# An antibody Fv against a DUF1540 protein, side chain by side chain

Our target is a DUF1540 domain-containing protein from Terrisporobacter: MSEKKLYCQATNCAHNYDKCCHAGYIHIRGNSAVRTSETTCSTYFADSVGFFTSAIEVGGNTEPENIICEAYNCIYYNDSRCSADSVLINSHFSSCETFKCK

Our starting binder is an antibody Fv, with a heavy and a light chain: VH: QVHLVQSGAEVKEPGSSVTVSCKASGGIFGEYAISWVRQAPGQGLEWMGGILIILGSTTSAQRFQGRVTFTADESTTTVYMDLSSLRSDDTAVYYCARIRQPEKPERDKKSGLSFDSWGQGTLVTVSS VL: EIVMTQSPATLSLSSGERATLSCRASRSVKNYLAWYQQKPGQAPRLLIYDASNRATGFSARFAGSGSGTEFTLTISSLQSEDSAIYYCQQSSGKKQITFGQGTKVEIK

Folding the sequences together gives this model.
């Protein structure tokens, strides 16, 4: 059983394969965020046609420990990293659904 | 706003190689994808390929495969295009350009690639 | 390869006239069509993306339309600063981006 998982619903992202992220690491912006909708994955890259599909072979599955996060108001935030066991990035502006305000 | 500043003009012999640099500022370098487009004197535009910087993922137009390499250096926020086995018909102005991204992704929207910030261009002349 | 054919090659009009530029794709590119403006000695500048969305910094005088294989750029009241070469560009094919040959717009 995998205990840590990063899921991403933004299926038009170059890094998305089968709702997993293959970027290797992601950057979550939202240093003033107090709710999910104020966060966003800035590593998101729209690539509807798949110009960069070879990124799947390079990235491997990105895990929560590979998140660099600016949202310091989140209960999972620790020194620019994420301590959550599972993280969901939604299709609505690639926001972090796992965000919970302190 | 992204600013792209390219290296200076080059004069090269046939059979040699050229490296054009493209320094980016304004924004987070790892979030960029940089494309390269060239324009021969008095001619139209020709796409060469590009790099999605975060993992160094590249794509190349078929006609340049085997001759072109794209790299990025995060410490200097600079992208490089290396073109080898130069010939006289490689004489052109070479542009780097950022691939446009919306400020926030839009749900369920499909879009093509377009280039919303361009470097000033680098003239590469291959003497014949 | 998807070939983009622009017409006319040159469009000479008086200030205030309506300019209509055509771009035809050899097969459907859906709405994955961009237009660029290029003035002498300058880099191209993104004008229209996804067929009809105007880029920041261009007035509403510029309008893109079309889908599939037939696309049009319209400049509703031509001004002297609009004198340039205009290129269409498709990105529908995987690892294939092609430009039209350009339409030169001149102000008499």
């Amino acid at each position: 059983m995998s205990e840590k998982k990063l899921y991403c619903q933004a299926t038009n992202c170059a890094h998305n394969y089968d709702k997993c992220c293959h970027a290797g690491y992601i950057h979550i912006r939202g240093n003033s965020a107090v709710r999910t909708s104020e966060t966003t994955c800035s590593t998101y890259f729209a690539d509807s046609v798949g110009f960069f599909t070879s990124a799947i072979e390079v990235g491997g599955n990105t895990e929560p420990e590979n998140i660099i996060c600016e949202a310091y108001n989140c209960i999972y935030y620790n020194d620019s990293r994420c301590s959550a066991d599972s993280v969901l990035i939604n299709s609505h502006f690639s926001s972090c659904e796992t965000f919970k305000c302190k | 706003q992204v600013h792209l500043v390219q290296s200076g003009a080059e004069v090269k012999e046939p059979g040699s190689s050229v490296t054009v640099s493209c320094k980016a500022s304004g924004g987070i370098f790892g979030e960029y994808a940089i494309s390269w487009v060239r324009q021969a004197p008095g001619q139209g535009l020709e796409w060469m390929g590009g790099i999605l910087i975060i993992l160094g993922s590249t794509t190349s137009a078929q006609r340049f495969q085997g001759r072109v390499t794209f790299t990025a250096d995060e410490s200097t926020t600079t992208v490089y295009m290396d073109l080898s086995s130069l010939r006289s018909d490689d004489t052109a102005v070479y542009y780097c350009a950022r691939i446009r991204q919306p400020e926030k992704p839009e749900r369920d929207k499909k879009s093509g690639l377009s280039f919303d910030s361009w470097g000033q261009g680098t003239l590469v002349t291959v003497s014949s | 390869e998807i070939v983009m054919t622009q017409s006319p090659a040159t469009l000479s009009l008086s200030s205030g006239e309506r300019a209509t530029l055509s771009c035809r794709a050899s097969r459907s590119v859906k709405n994955y069509l961009a237009w660029y403006q290029q003035k002498p000695g300058q880099a191209p500048r993104l004008l229209i993306y996804d067929a009809s969305n105007r880029a920041t910094g261009f007035s509403a005088r510029f309008a893109g339309s079309g889908s599939g294989t037939e696309f049009t750029l319209t400049i509703s009241s031509l001004q002297s600063e609009d004198s340039a070469i205009y290129y269409c560009q498709q990105s529908s094919g995987k690892k294939q981006i092609t430009f039209g040959q350009g339409t030169k717009v001149e102000i008499k």

The site consists mostly of loops. In the starting model, the target's Phe45, Phe51 and Phe52 form an aromatic patch, met by heavy Ala33, Trp47, Leu52, Ile99 and Leu113 and by light Ser91 and Ile97. To one side, heavy Glu31 pairs with the target's Arg29, while the long CDR-H3 reaches toward its Asn12, Ser48 and Phe93.

Every structure and verdict here comes from prediction, and no affinity has been measured. We compare each mutant with the incumbent, the best design so far. Numbering is sequential along each chain, and binder residues are marked heavy or light.

## 1. Heavy Ala33Tyr

We begin with heavy Ala33Tyr, which is computed to be strongly unfavorable. The alanine's methyl group rests against the target's Phe45. With tyrosine, the complex cannot be modelled reliably, so we have no new contacts to read. A plausible explanation is that the larger ring has no room.

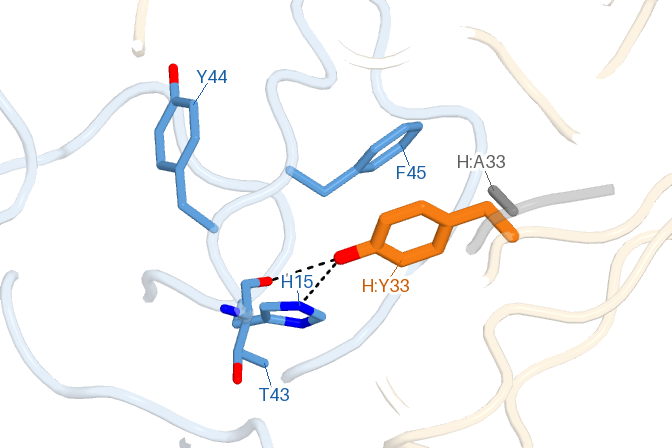
Heavy Ala33Tyr near the target's His15, Tyr44 and Phe45, with the old side chain gray, the new one orange and target residues blue. Dashes in these pictures mark polar contacts in a single prediction; the text goes by what most predictions agree on, which may be fewer bonds.

## 2. Light Lys95Ile and Gln96Met

Light Lys95Ile with Gln96Met is computed to be neutral. Both CDR-L3 positions only graze the target's Phe51, before and after. Greasier side chains presumably offer little where they bury so little, and the incumbent stays.

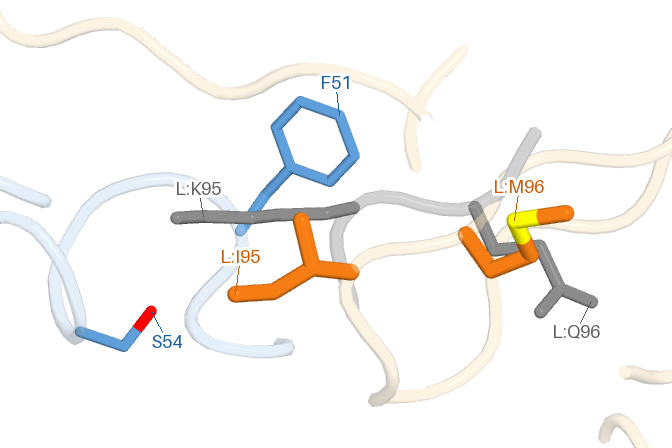
Light Lys95Ile and Gln96Met beside the target's Phe51 and Ser54.

## 3. Heavy Leu52His and Ser57His

The calculation disfavors heavy Leu52His combined with Ser57His. Heavy Leu52 nestles among the target's His15, Phe45 and Phe52, while heavy Ser57 skims its Phe52 and Ala55. The mutant yields no dependable binding geometry. A polar ring may suit the leucine's pocket poorly, but we cannot separate the two replacements.

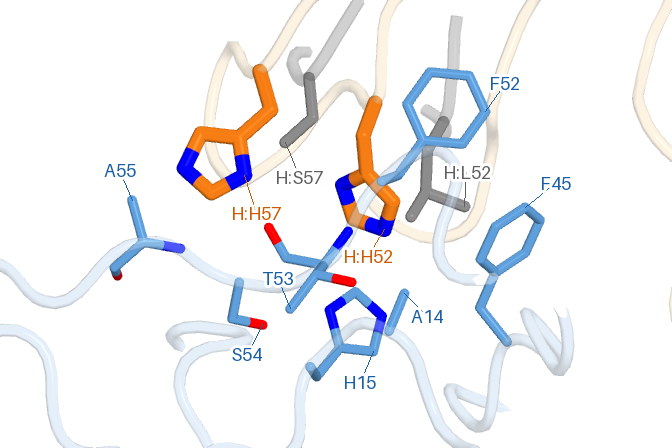
Heavy Leu52His and Ser57His with the target's His15, Phe45, Phe52 and Ala55.

## 4. Heavy Ser57Met

Heavy Ser57Met, on its own, is neither favored nor disfavored. Methionine turns a glancing contact with the target's Phe52 into real packing, and heavy Thr59 and Arg107 pick up the target's Phe51 and Phe93, respectively. So there is room here, yet added contact brings no computed gain. We keep serine.

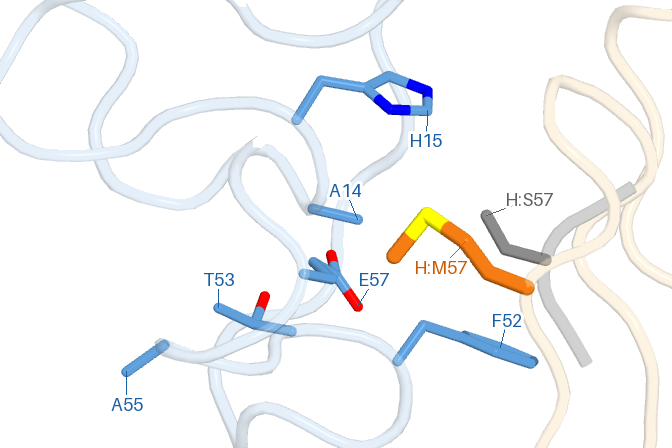
Heavy Ser57Met near the target's His15, Phe52 and Ala55.

## 5. Heavy Leu55Phe and light Gln96Arg

Pairing heavy Leu55Phe with light Gln96Arg makes no appreciable difference to the calculation. The phenylalanine keeps leucine's contact with the target's Ala23 and adds His15. The arginine stays at the fringe of the target's Phe51, and light Ser91 loses its contact with that ring. Gains and losses may cancel, and the incumbent stands.

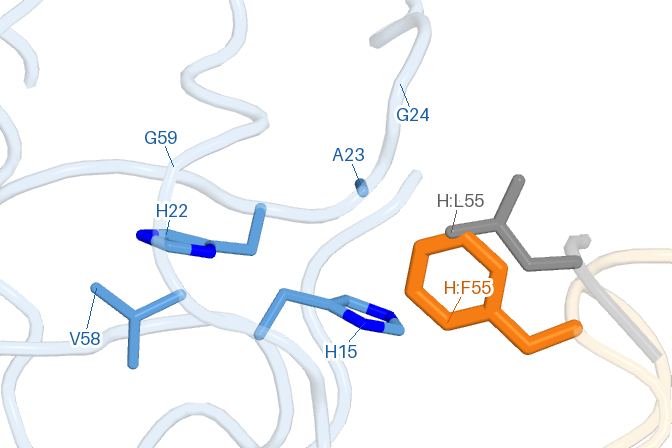
Heavy Leu55Phe beside the target's His15, His22 and Ala23.

## 6. Heavy Leu55Ile and Lys109Ser

Heavy Leu55Ile together with Lys109Ser is computed to be level with the incumbent. Isoleucine lies against the target's His15 as well as Ala23. Heavy residue 109 hydrogen-bonds to the target's Asn12 through its backbone, which serine can do just as lysine does. Neither replacement is retained.

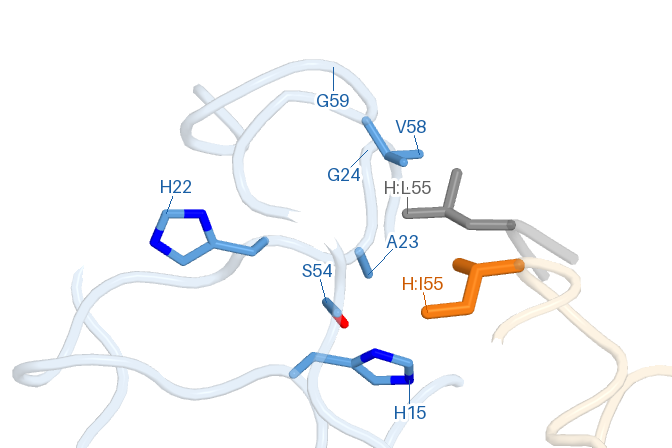
Heavy Leu55Ile with the target's His15, His22 and Ala23.

## 7. Heavy Ile28Leu and Leu52His

Next, heavy Ile28Leu with Leu52His is computed to be unfavorable. Heavy Ile28 only brushes the target's Arg29, whereas heavy Leu52 sits in the aromatic patch. Again the binder cannot be placed with confidence. The histidine is shared with mutant 3, making it the likelier cause, although it is never tested alone.

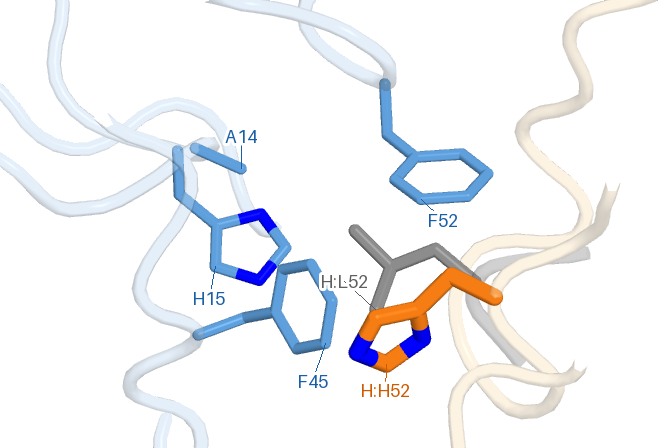
Heavy Leu52His among the target's His15, Phe45 and Phe52.

## 8. Heavy Gly30Arg

Heavy Gly30Arg is strongly favored by the calculation. The glycine has no consistent contact with the target. Arginine reaches the target's Tyr25, lying against it and hydrogen-bonding to it, and heavy Ile54 gains contacts with the target's His15 and Ala23. A long chain ending in hydrogen-bond donors seems well matched to tyrosine, which offers both a flat face and a polar group. This mutant becomes the incumbent.

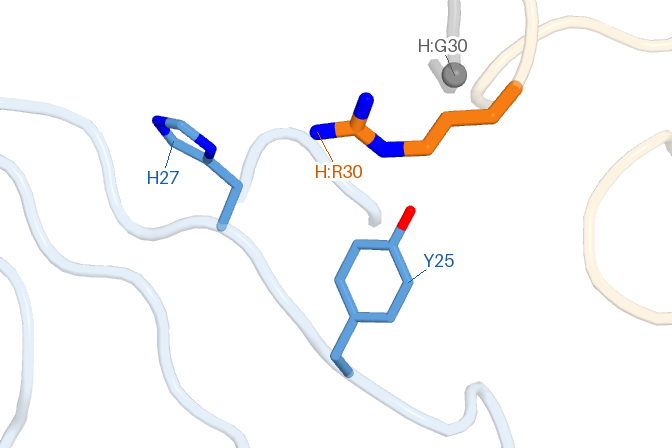
Heavy Gly30Arg beside the target's Tyr25 and His27.

## 9. Heavy Ile28Thr and Glu31Asn

On that background, heavy Ile28Thr with Glu31Asn is computed to be favorable. Threonine gives up a marginal contact with the target's Arg29. Where glutamate hydrogen-bonds to the target's Ser42 and touches Ser42 and Thr43, asparagine bonds to the Ser42 backbone. Farther off, heavy Asp108 gains a backbone hydrogen bond with the target's Ser91. The local contacts do not explain the gain, and neither replacement can claim it alone. Both enter the incumbent.

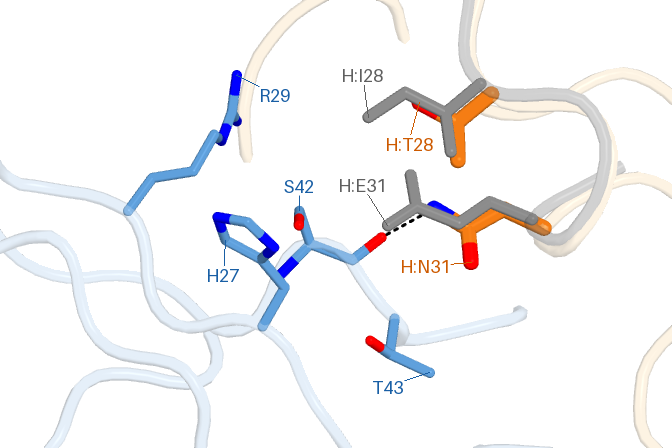
Heavy Ile28Thr and Glu31Asn near the target's Arg29, Ser42 and Thr43.

## 10. Heavy Ser57Gly and Leu113Lys

The calculation strongly disfavors heavy Ser57Gly with Leu113Lys. Glycine, like serine, hardly meets the target's Phe52. Lysine preserves leucine's contact with the target's Phe51 and adds a salt bridge to Asp47 and a hydrogen bond to the Ala46 backbone. However, heavy Ile99 and Gln101 lose their packing with the target's Phe45 and Ala46, and the new heavy Asp108 bond disappears. Burying a charge beside the aromatic patch may cost more than the salt bridge repays, though the glycine could contribute.

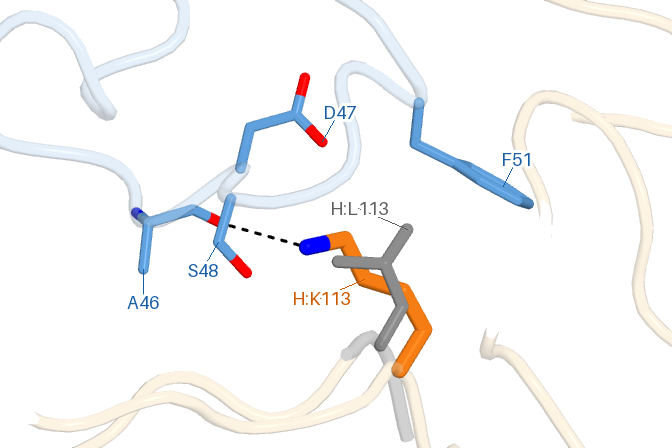
Heavy Leu113Lys with the target's Ala46, Asp47 and Phe51.

## 11. Heavy Asn31Glu and light Gly93Glu

Heavy Asn31Glu, a reversion, comes with light Gly93Glu, and the pair is favored. Heavy Glu31 forms a salt bridge with the target's Arg29 and both touches and hydrogen-bonds to Ser42. Light Glu93, like the glycine, is peripheral to the target's Val49 and Phe51, but its neighbor, light Lys94, now settles against the target's Val49 and Gly50. Heavy Gln101 lets go of the target's Ala46. Either the charge pairing or the CDR-L3 packing could account for the gain, and we carry both replacements forward.

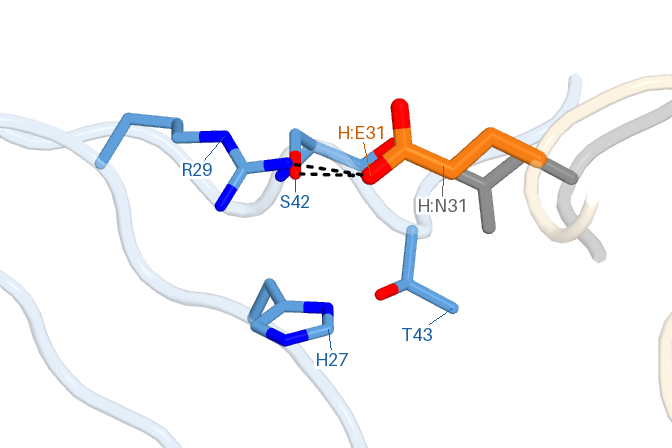
Heavy Asn31Glu beside the target's Arg29, Ser42 and Thr43.

## 12. Heavy Gly50Asp and light Ile97Tyr

Heavy Gly50Asp plus light Ile97Tyr is computed to be unfavorable. Aspartate presses against the target's Phe52, which glycine scarcely reaches, and tyrosine takes over isoleucine's contact with Phe51. The binder shifts: heavy Trp47 loses the target's Phe51, and heavy Glu31 loses its salt bridge. Extra bulk and charge at this hydrophobic center probably displace it.

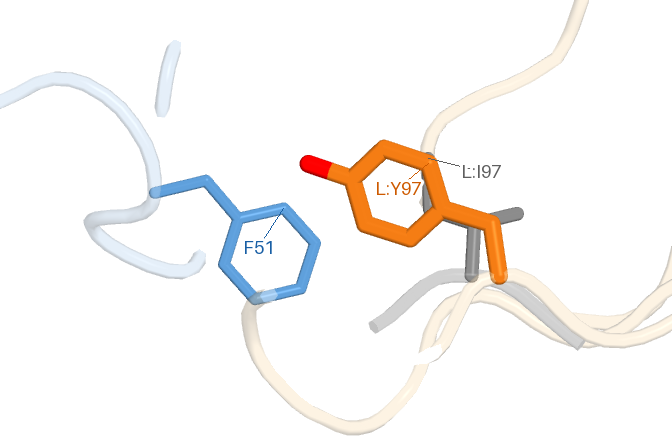
Light Ile97Tyr against the target's Phe51.

## 13. Heavy Leu55Ile

Heavy Leu55Ile returns, this time alone, and is strongly disfavored. In the current incumbent, leucine only skirts the target's His22 and Ala23. Isoleucine engages the target's His15, Ala23 and Ala55, but heavy Ile54 loses His15 and Ala23, and heavy Arg30 loses a hydrogen bond to the Ala23 backbone. Why was mutant 6 neutral? It also carried heavy Ser109, and it lacked heavy Arg30. The branched isoleucine may now disturb an arrangement that the earlier design did not have.

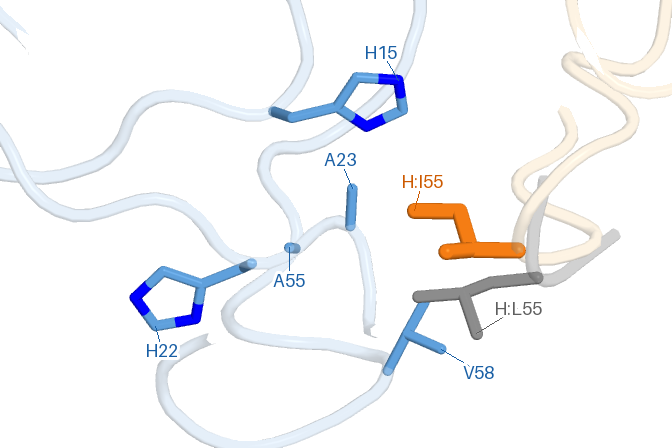
Heavy Leu55Ile among the target's His15, His22, Ala23 and Ala55.

## 14. Heavy Ser111Asn

The calculation disfavors heavy Ser111Asn. The backbone hydrogen bond to the target's Ser48 survives, but contacts along CDR-H3 change. Heavy Gln101 and Pro102 gain the target's Ala46, while heavy Pro105 loses Thr40 and heavy Asp108 loses Ala10 and Thr11. The larger side chain may be reshaping the loop.

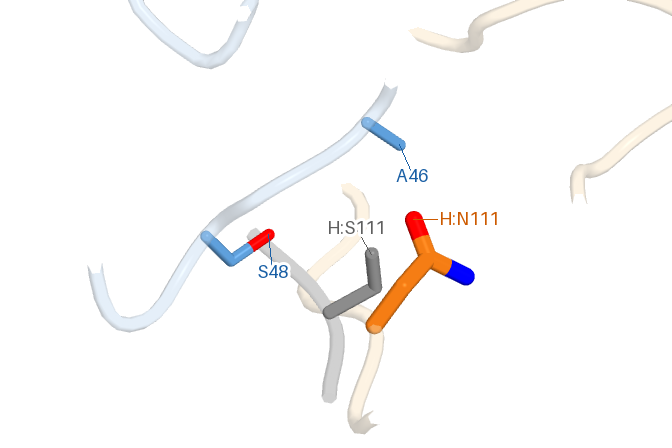
Heavy Ser111Asn near the target's Ala46 and Ser48.

## 15. Heavy Ala33Asn and light Lys94Met

Heavy Ala33Asn with light Lys94Met is computed to be strongly unfavorable. Methionine maintains lysine's contacts with the target's Val49 and Gly50. Asparagine keeps only Phe45 of the alanine's two target partners, Phe45 and Phe52, and heavy Leu52 loses the target's His15. Recalling the tyrosine in mutant 1, we suspect that heavy position 33 needs to be small, though this pair cannot prove it.

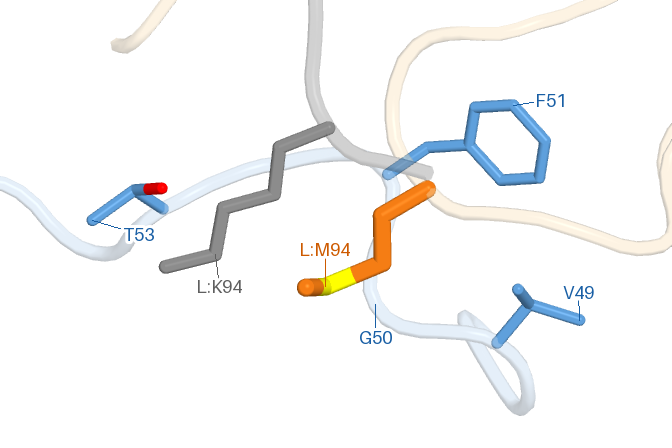
Light Lys94Met beside the target's Val49 and Gly50.

## 16. Heavy Ser111Arg and light Ser91Thr

Together, heavy Ser111Arg and light Ser91Thr are disfavored. Each keeps its predecessor's contact, the backbone bond to the target's Ser48 and the packing with Phe51, respectively. Yet heavy Pro105, Arg107 and Asp108 lose the target's Thr40, Phe93 and Ala10. The resemblance to mutant 14 points toward the arginine without clearing the threonine.

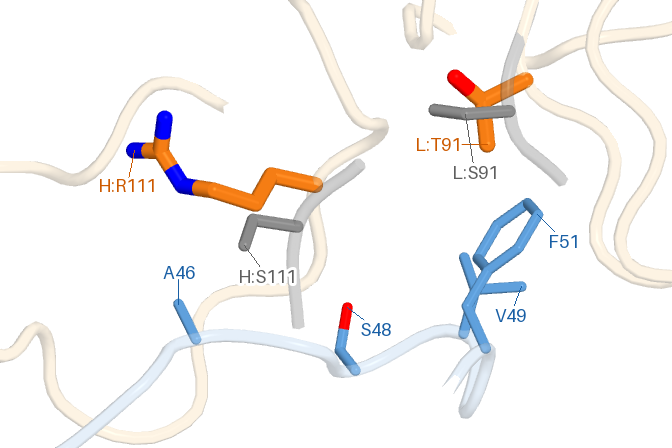
Heavy Ser111Arg and light Ser91Thr with the target's Ser48, Val49 and Phe51.

## 17. Heavy Ser111Leu

Heavy Ser111Leu is computed to be unfavorable. Leucine retains the bond to the target's Ser48 and adds contact with Ala46, but heavy Pro105 again loses the target's Thr40, and heavy Asp108 its Ala10 and Thr11. Polar, charged and hydrophobic replacements here all accompany similar losses, which suggests that serine's small size is what matters.

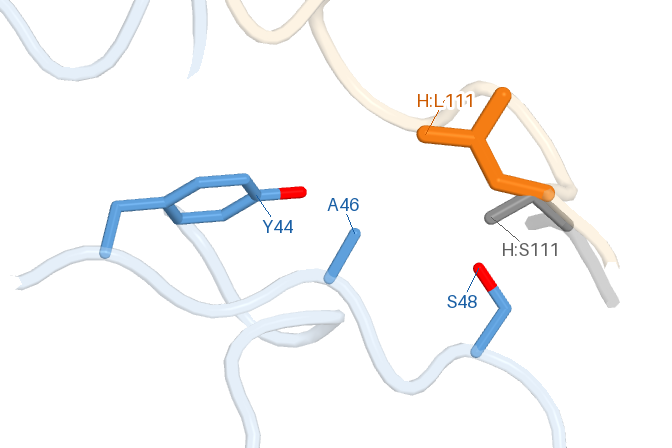
Heavy Ser111Leu near the target's Tyr44, Ala46 and Ser48.

## 18. Heavy Lys109Asp

Heavy Lys109Asp is disfavored by the calculation. In the incumbent, lysine makes only faint contact with the target's Asn12 and Tyr44. Aspartate forms a backbone hydrogen bond to the target's Ser48, while heavy Pro105, Arg107 and Asp108 lose Thr40, Phe93 and Ala10. Serine was tolerated in the different setting of mutant 6, so the trouble may be a negative charge next to heavy Asp108.

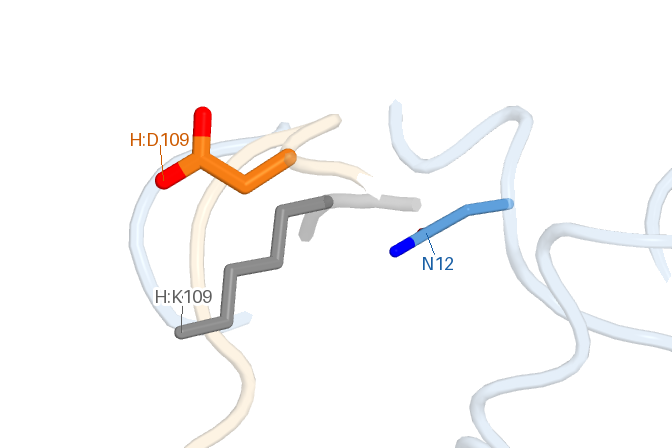
Heavy Lys109Asp beside the target's Asn12.

## The resulting design and what the target wants

The best design overall is mutant 11: VH: QVHLVQSGAEVKEPGSSVTVSCKASGGTFREYAISWVRQAPGQGLEWMGGILIILGSTTSAQRFQGRVTFTADESTTTVYMDLSSLRSDDTAVYYCARIRQPEKPERDKKSGLSFDSWGQGTLVTVSS VL: EIVMTQSPATLSLSSGERATLSCRASRSVKNYLAWYQQKPGQAPRLLIYDASNRATGFSARFAGSGSGTEFTLTISSLQSEDSAIYYCQQSSEKKQITFGQGTKVEIK

It differs from the start by heavy Ile28Thr, heavy Gly30Arg and light Gly93Glu. The calculation strongly favors it over the starting Fv and models its interface with confidence.

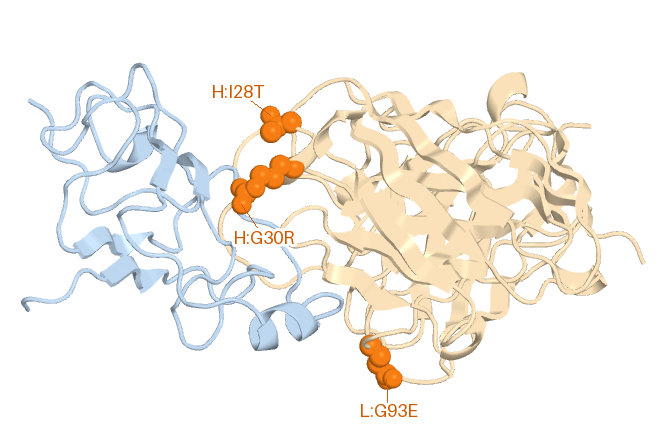
The whole final complex, with the target pale blue, the binder pale orange and side chains that differ from the start as orange spheres.

So what do the predictions favor? At the center, they favor a close, uncharged fit around the target's Phe45, Phe51 and Phe52: a small heavy Ala33, hydrophobic heavy Trp47, Leu52, Ile99 and Leu113, and light Ile97. Mutants that add bulk or polarity at heavy 33, 50, 52 or 113 are disfavored, though most carry a second replacement.

At the rim, the clearest computed gain comes from arginine at heavy 30, reaching the target's Tyr25 and the Ala23 backbone. It goes with heavy Ile54 against the target's His15 and Ala23, and with leucine rather than isoleucine at heavy 55. Heavy Glu31 complements the target's Arg29 and Ser42, and light Lys94 covers its Val49 and Gly50, although neither contribution is isolated.

In CDR-H3, the predictions favor a small serine at heavy 111 and no acid at heavy 109, leaving heavy Asp108 against the target's Ala10 to Asn12, Tyr44 and Ser91. Above all, they warn against a new local contact that comes at the expense of those the neighboring residues already make.